# Designing a minibinder for a glyoxalase-like protein

The target is a glyoxalase-like domain-containing protein from Bacteroidota.

Target sequence: MKFTKLVPNVFYTDIKVGLRLFVECLEFNIGYDELNSEDPFCVIEKDELRINLFQNKEYAEKDRPEFRLVTTDIKEVYKKVASTHPELLHPNLNKITLRPWGAREFALKDESDVCMIIQQW

Starting binder: GPLPSLAEAKEIGKDLREKWANRKEGVKADDITVEAKGRTYTSSDLMKLIMKLAKKLKRGSPEFEELRELAAEIAEIELDQ

A model of the two together, with the target as the first chain:
Amino acid sequence: MKFTKLVPNVFYTDIKVGLRLFVECLEFNIGYDELNSEDPFCVIEKDELRINLFQNKEYAEKDRPEFRLVTTDIKEVYKKVASTHPELLHPNLNKITLRPWGAREFALKDESDVCMIIQQW
Amino acid sequence: GPLPSLAEAKEIGKDLREKWANRKEGVKADDITVEAKGRTYTSSDLMKLIMKLAKKLKRGSPEFEELRELAAEIAEIELDQ
Repeated sequence: MKFTKLVPNVFYTDIKVGLRLFVECLEFNIGYDELNSEDPFCVIEKDELRINLFQNKEYAEKDRPEFRLVTTDIKEVYKKVASTHPELLHPNLNKITLRPWGAREFALKDESDVCMIIQQW
Repeated sequence: GPLPSLAEAKEIGKDLREKWANRKEGVKADDITVEAKGRTYTSSDLMKLIMKLAKKLKRGSPEFEELRELAAEIAEIELDQ
């Protein structure tokens, strides 16, 4: 049995909140774009990563998504986030922290409670 | 008590940066503290305060831009260790 890619879905009450986190702050690019439809949706891409963003209140209210993005330069990511979008830092992990398992991490949390852990080994 | 103001957050940040710049060898960011209104702040504590204040402001406002600049300055302490 073989799988070649994981493409998560992330649901927002207001998809513009997701665009601020992923596109403006984390510099993902919009690939497929249905943002002007009655059910706004887009595919965002960065490097080998793909994520589907949906505007859907019902699913957004049921979800507390948390993802980990592994990077080769966590200091570069931290500098960008803290200097441009400090409100997106997670209050409980708002600095680069060495974890017991050996990775360095900090986290983001947007106003919809989508949590992104940024990790470097 | 009430949250420190933007002006008070900037003063805490100035004092933290001065102490960081004058630190002895081997001192970590978590070892540097500033007291304000009976509370003790590390750089992480100030970053949390900045985040709370920023969430109450409209993005792009003059006050938001001041907080964003302060956050960038405080982030340099974390980046420097």

All structures and binding changes here are computer predictions, not laboratory measurements.

## Helix 3 and the region around target E87

Q: What do the binder substitutions K55→L and L79→P do in trial 1?

A: The modelled interaction gets far weaker than in the starting design, our first reference. L55 settles against target E87, but P79 gives up leucine's packing on target K75, Y78 and K79 and its backbone hydrogen bond to K75. Proline may also distort helix 3.

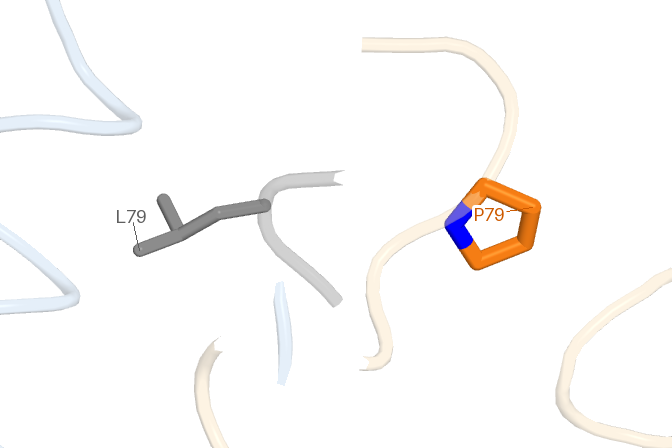
L79→P, with the old binder overlaid on the new pose, the old side chain gray and the new orange; target residues, otherwise blue, are too distant to appear. Each close-up shows one of several predicted models, with close polar atoms joined by dashes; the description keeps to bonds found in a majority of the models.

Q: How does trial 2 fare with A54→I and E78→N?

A: It is predicted to bind better and becomes the reference, carrying both substitutions forward. I54 packs against target E87, which alanine hardly reached. N78 keeps the packing on target Y78 and K95, adding a hydrogen bond to that tyrosine and a backbone-to-backbone bond with target I96. Either substitution could be responsible.

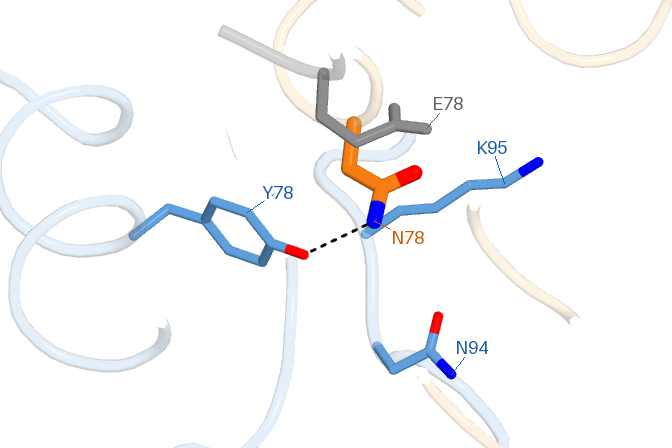
E78→N beside target Y78, N94 and K95.

Q: What follows from K55→M and F64→R in trial 3?

A: The variant underperforms badly in silico. M55 gains contact with target E87, while R64 finds no lasting partner. Binder R59 loses its hydrogen bonds to target T84 and H85, perhaps because the nearby substitutions unsettle its loop.

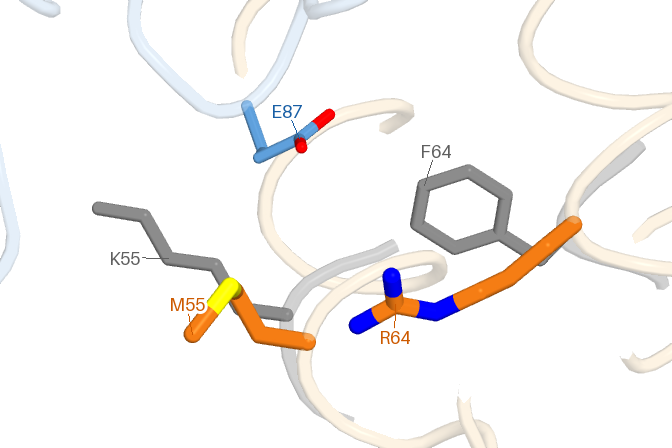
K55→M and F64→R with target E87.

Q: Trial 4 pairs A75→E with N78→G. What happens?

A: Predicted binding falls sharply. E75 moves from target Y78 to K79 and makes a backbone hydrogen bond to K95. Without a side chain, G78 loses all of asparagine's steady contacts, and binder D30 loses its salt bridge to target K95. New backbone bonds apparently cannot compensate.

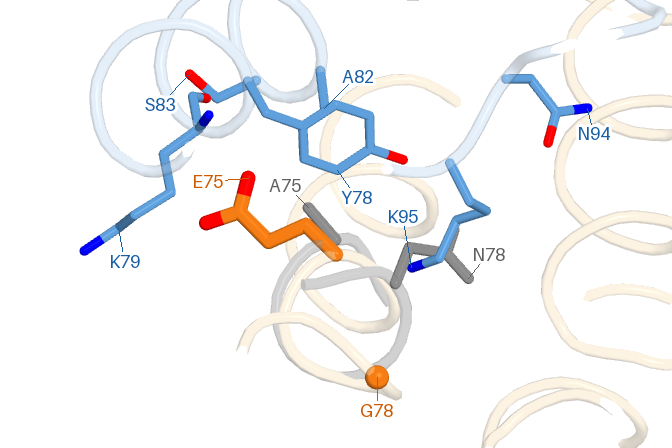
A75→E and N78→G near target Y78, K79 and K95.

Q: And R68→D with E76→Q, in trial 5?

A: The design does far worse in silico and has no reliable pose. In the reference, R68 lies across target S83, T84 and P86 and hydrogen-bonds to the S83 backbone, a job aspartate is probably too short for. Neutral Q76 cannot keep glutamate's salt bridge to target K79.

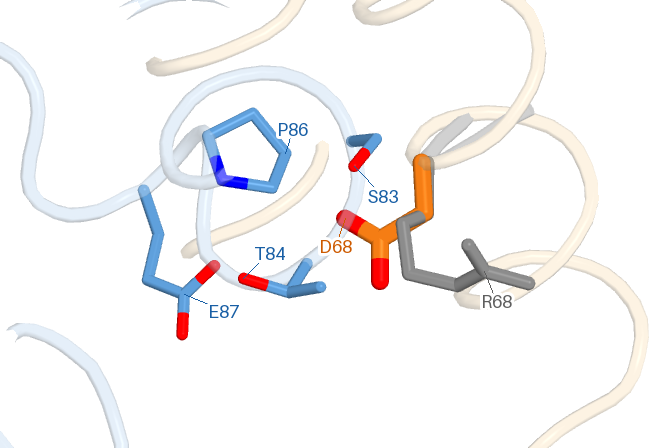
R68→D, overlaid on the reference pose, with target S83, T84, P86 and E87.

## Helix 2 and the loop contacts

Q: What comes of M51→Q and I54→L in trial 6?

A: Predicted binding is about the same, and the reference stays. Q51 trades methionine's packing on target P91 for hydrogen bonds to the P86 and L89 backbone, and L54 touches both P86 and E87. Binder R59's loss of bonds to target T84 and H85 may offset these gains.

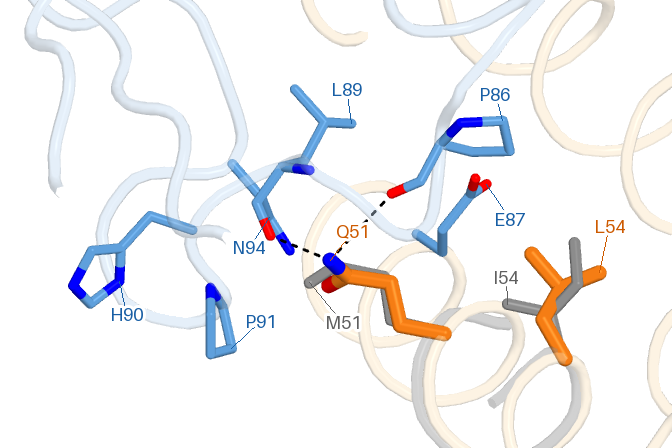
M51→Q and I54→L beside target P86, E87, L89 and P91.

Q: Trial 7 introduces M51→W and R59→L. How does it compare?

A: It is predicted to bind worse. W51 hydrogen-bonds to the target E87 backbone and retains P91, but leaves L89. Nonpolar L59 can replace neither arginine's salt bridge to target E87 nor its hydrogen bonds to T84 and H85.

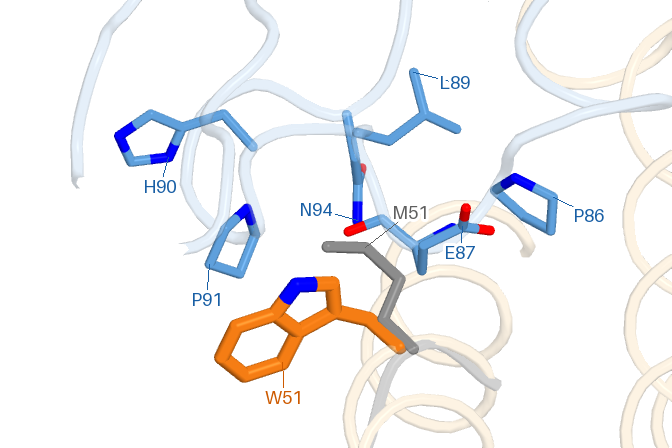
M51→W with target E87, L89 and P91.

Q: What is the effect of D30→S and L79→R in trial 8?

A: The modelled interaction weakens greatly. Short, uncharged S30 gives up the salt bridge to target K95. R79 still rests on target K75 and Y78 and exchanges K79 for I96, but its positive charge may be unwelcome near the target's lysines.

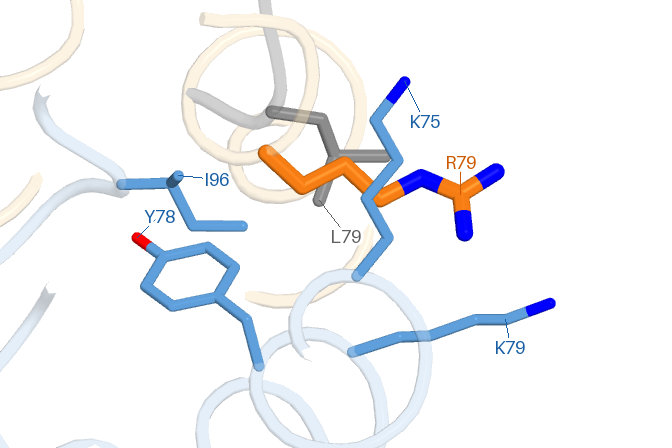
L79→R among target K75, Y78, K79 and I96.

Q: How do S44→T and K48→I perform in trial 9?

A: They underperform by a wide margin in silico. T44 hydrogen-bonds to target K95 in place of serine's bonds to N94, and I48 only grazes target P91, where lysine packed. Binder N78 also loses its backbone bond to target I96. Branched side chains may fit this loop poorly.

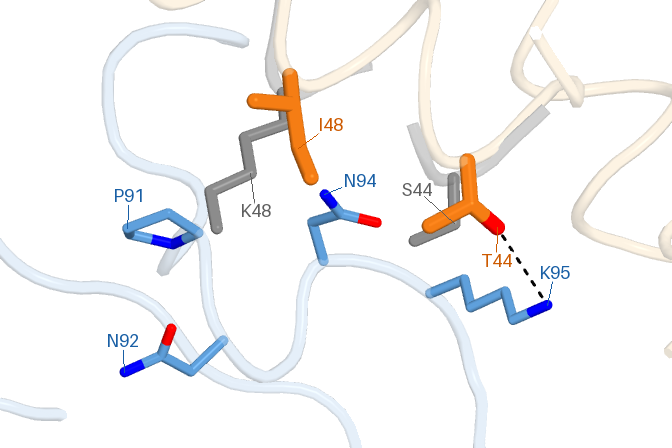
S44→T and K48→I facing target P91, N94 and K95.

Q: Trial 10 combines M51→Q with N78→Y. What results?

A: The modelled interaction gets stronger, and both substitutions enter the new reference. Q51 again bonds to the backbone of target P86 and L89. Binder Y78 loses asparagine's hydrogen bonds but packs on target Y78 and K95, surfaces that suit an aromatic ring. Binder L79 regains a backbone bond to target K75 that trial 2 had removed. Q51 brought no net gain in trial 6, which hints at a role for tyrosine, though that trial also changed position 54.

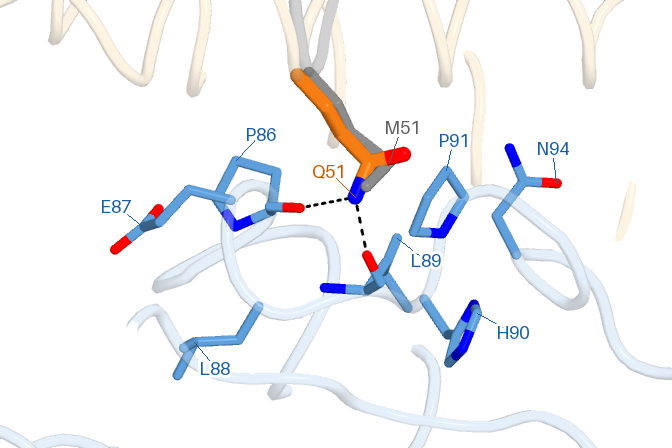
M51→Q alongside target P86, L89 and P91.

## The helical face toward target Y78 and L89

Q: What do F64→Y and L79→F bring in trial 11?

A: Predicted binding declines. Y64, like phenylalanine, scarcely reaches target E87. F79 picks up target A82 but loses K75, and binder M47 and Q51 both stop packing on target L89. The larger ring may shift how the binder sits.

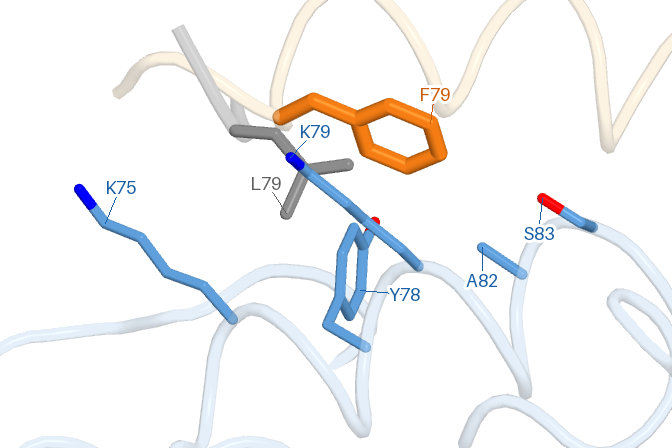
L79→F with target K75, Y78, K79 and A82.

Q: What about M47→F and A75→V in trial 12?

A: This pair underperforms in silico. F47 keeps methionine's contacts with target L89 and N94, and V75 adds A82 to its contact with target Y78. However, binder S44 switches its hydrogen bonding from target N94 to K95, suggesting that the extra bulk displaces it.

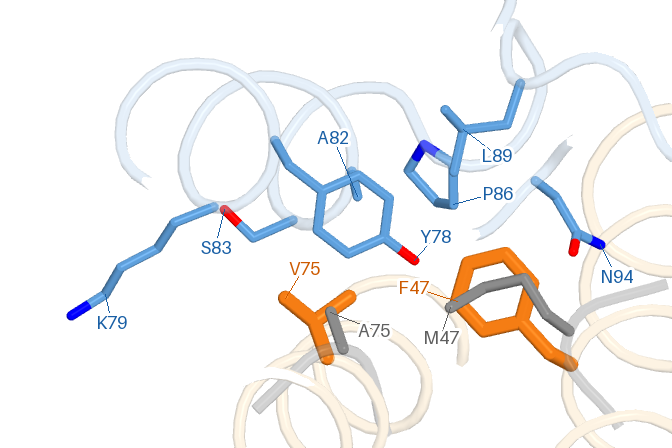
M47→F and A75→V near target Y78, A82, L89 and N94.

Q: Where do D30→Q and A75→L lead in trial 13?

A: The binder is predicted to bind far worse, with no dependable placement. Q30 lacks the charge that paired aspartate with target K95, and leucine may crowd the spot where alanine meets target Y78.

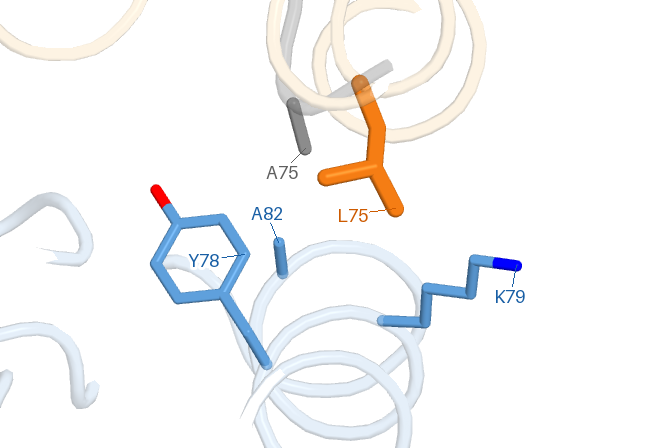
A75→L beside target Y78, K79 and A82.

Q: Trial 14 makes A72→L and Y78→M in the binder. With what result?

A: The modelled interaction gets weaker. L72 keeps target S83 and adds K79. M78 still touches target Y78 but not K95, so it may cover this patch less well than a ring does.

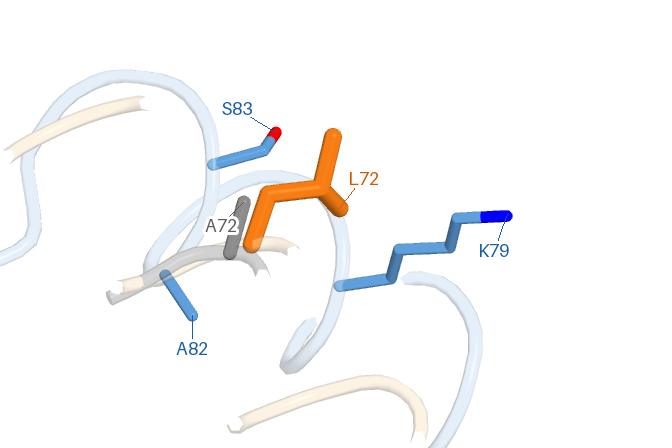
A72→L with target K79, A82 and S83.

Q: How does the binder respond to M47→K and Y78→A in trial 15?

A: Predicted binding drops steeply, and the pose becomes uncertain. Lysine brings a charge to where methionine packed on target L89 and N94, while alanine removes the ring lying against target Y78 and K95. Both could be costly.

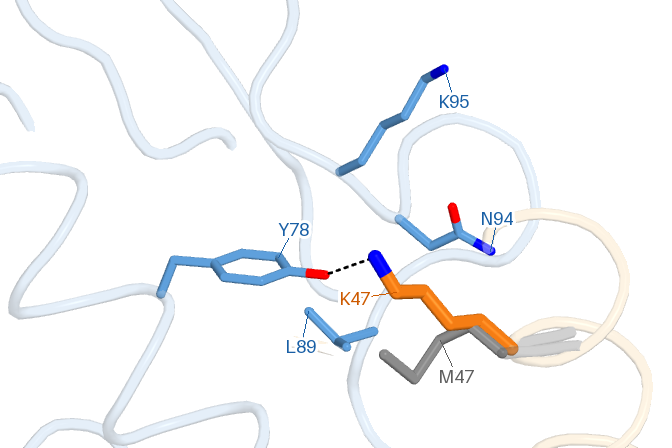
M47→K near target Y78, L89, N94 and K95.

## Flanking loops and helix contacts

Q: What happens with D30→S and R59→Q in trial 16?

A: The modelled interaction is much weaker. The salt bridges to target K95 and E87 both disappear, as do arginine's contacts with T84 and H85. Removing the like-charge pairing with target R20 apparently does not make up for this.

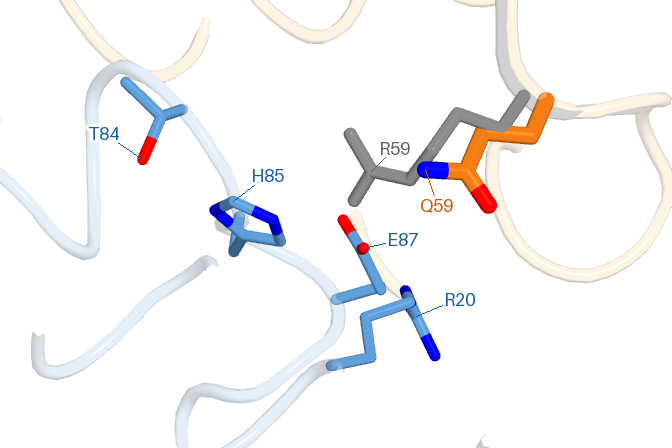
R59→Q with target R20, T84, H85 and E87.

Q: How do K55→N and Q81→Y fare in trial 17?

A: They are predicted to worsen binding. N55, like lysine, only brushes target E87, while Y81 gains packing on target K75, I96 and R104. Binder D30 packs less on target K95, but the contacts offer no clear explanation.

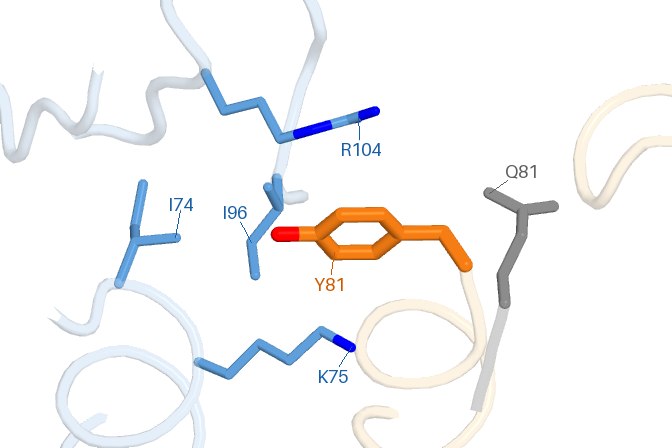
Q81→Y among target K75, I96 and R104.

Q: What do E76→D and L79→I change in trial 18?

A: The variant roughly matches the reference in silico and is not kept. D76 forms a salt bridge with target K79, and I79 preserves leucine's contacts with target K75, Y78 and K79, as befits a similar aliphatic side chain.

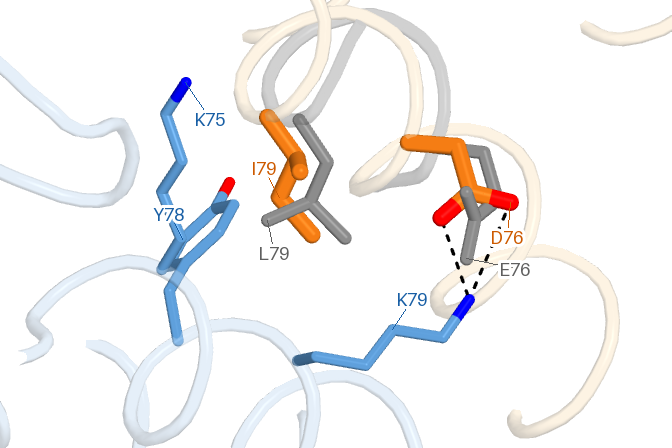
L79→I and E76→D facing target K75, Y78 and K79.

Q: Trial 19 pairs M47→T with A72→L. What is the outcome?

A: It is predicted to bind far worse. Shorter T47 retains target N94 but loses L89. L72 again adds target K79, while binder L79 loses its backbone bond to target K75. Both trials containing L72 underperform, so threonine cannot take all the blame.

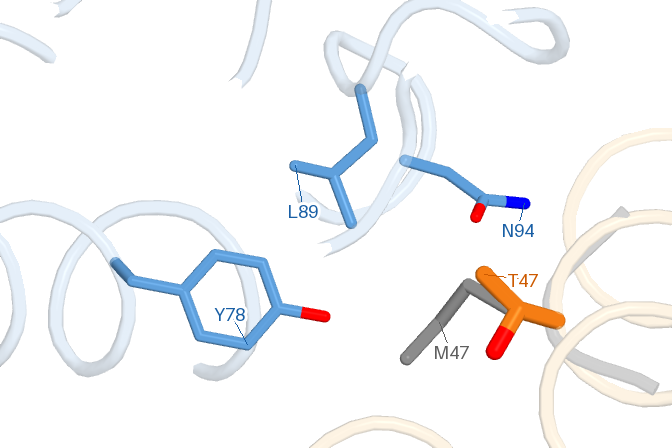
M47→T near target Y78, L89 and N94.

## The whole interface

The best design is that of trial 10, carrying M51→Q, A54→I and E78→Y relative to the start. It has a confidently modelled interface and is predicted to bind far better than the starting binder.

Final binder: GPLPSLAEAKEIGKDLREKWANRKEGVKADDITVEAKGRTYTSSDLMKLIQKLIKKLKRGSPEFEELRELAAEIAEIYLDQ

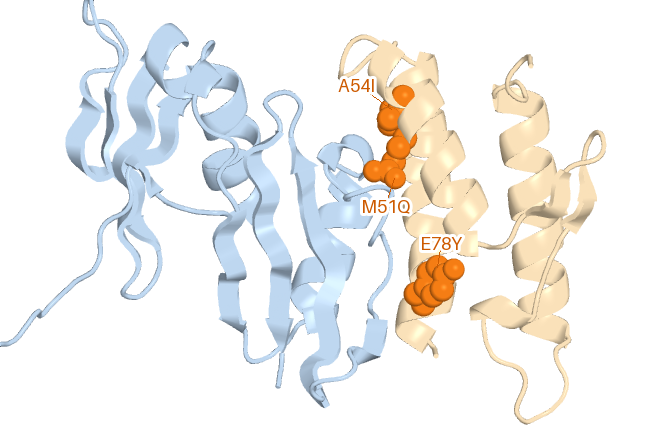
The final complex, with the target pale blue, the binder pale orange and the substituted side chains as orange spheres.

Since every trial changes two residues, preferences at single positions remain inferences. Along the target's loop, the predictions favor binder S44 bonding to target N94, a long nonpolar M47 on L89, and K48 on P91. They also favor Q51 bonding to the target backbone and aliphatic I54 against target E87.

Along the target's helix, they favor small alanines at binder positions 72 and 75, tyrosine at 78 against target Y78 and K95, and leucine or isoleucine at 79. Charged binder residues complete the interface: D30 pairs with target K95, R59 with E87, and R68 reaches the S83 backbone.

The predictions argue against removing those charges, enlarging the two alanines, cutting position 78 down to glycine or alanine, or placing proline, arginine or phenylalanine at 79. Added contacts often fail to improve modelled binding when established ones are lost.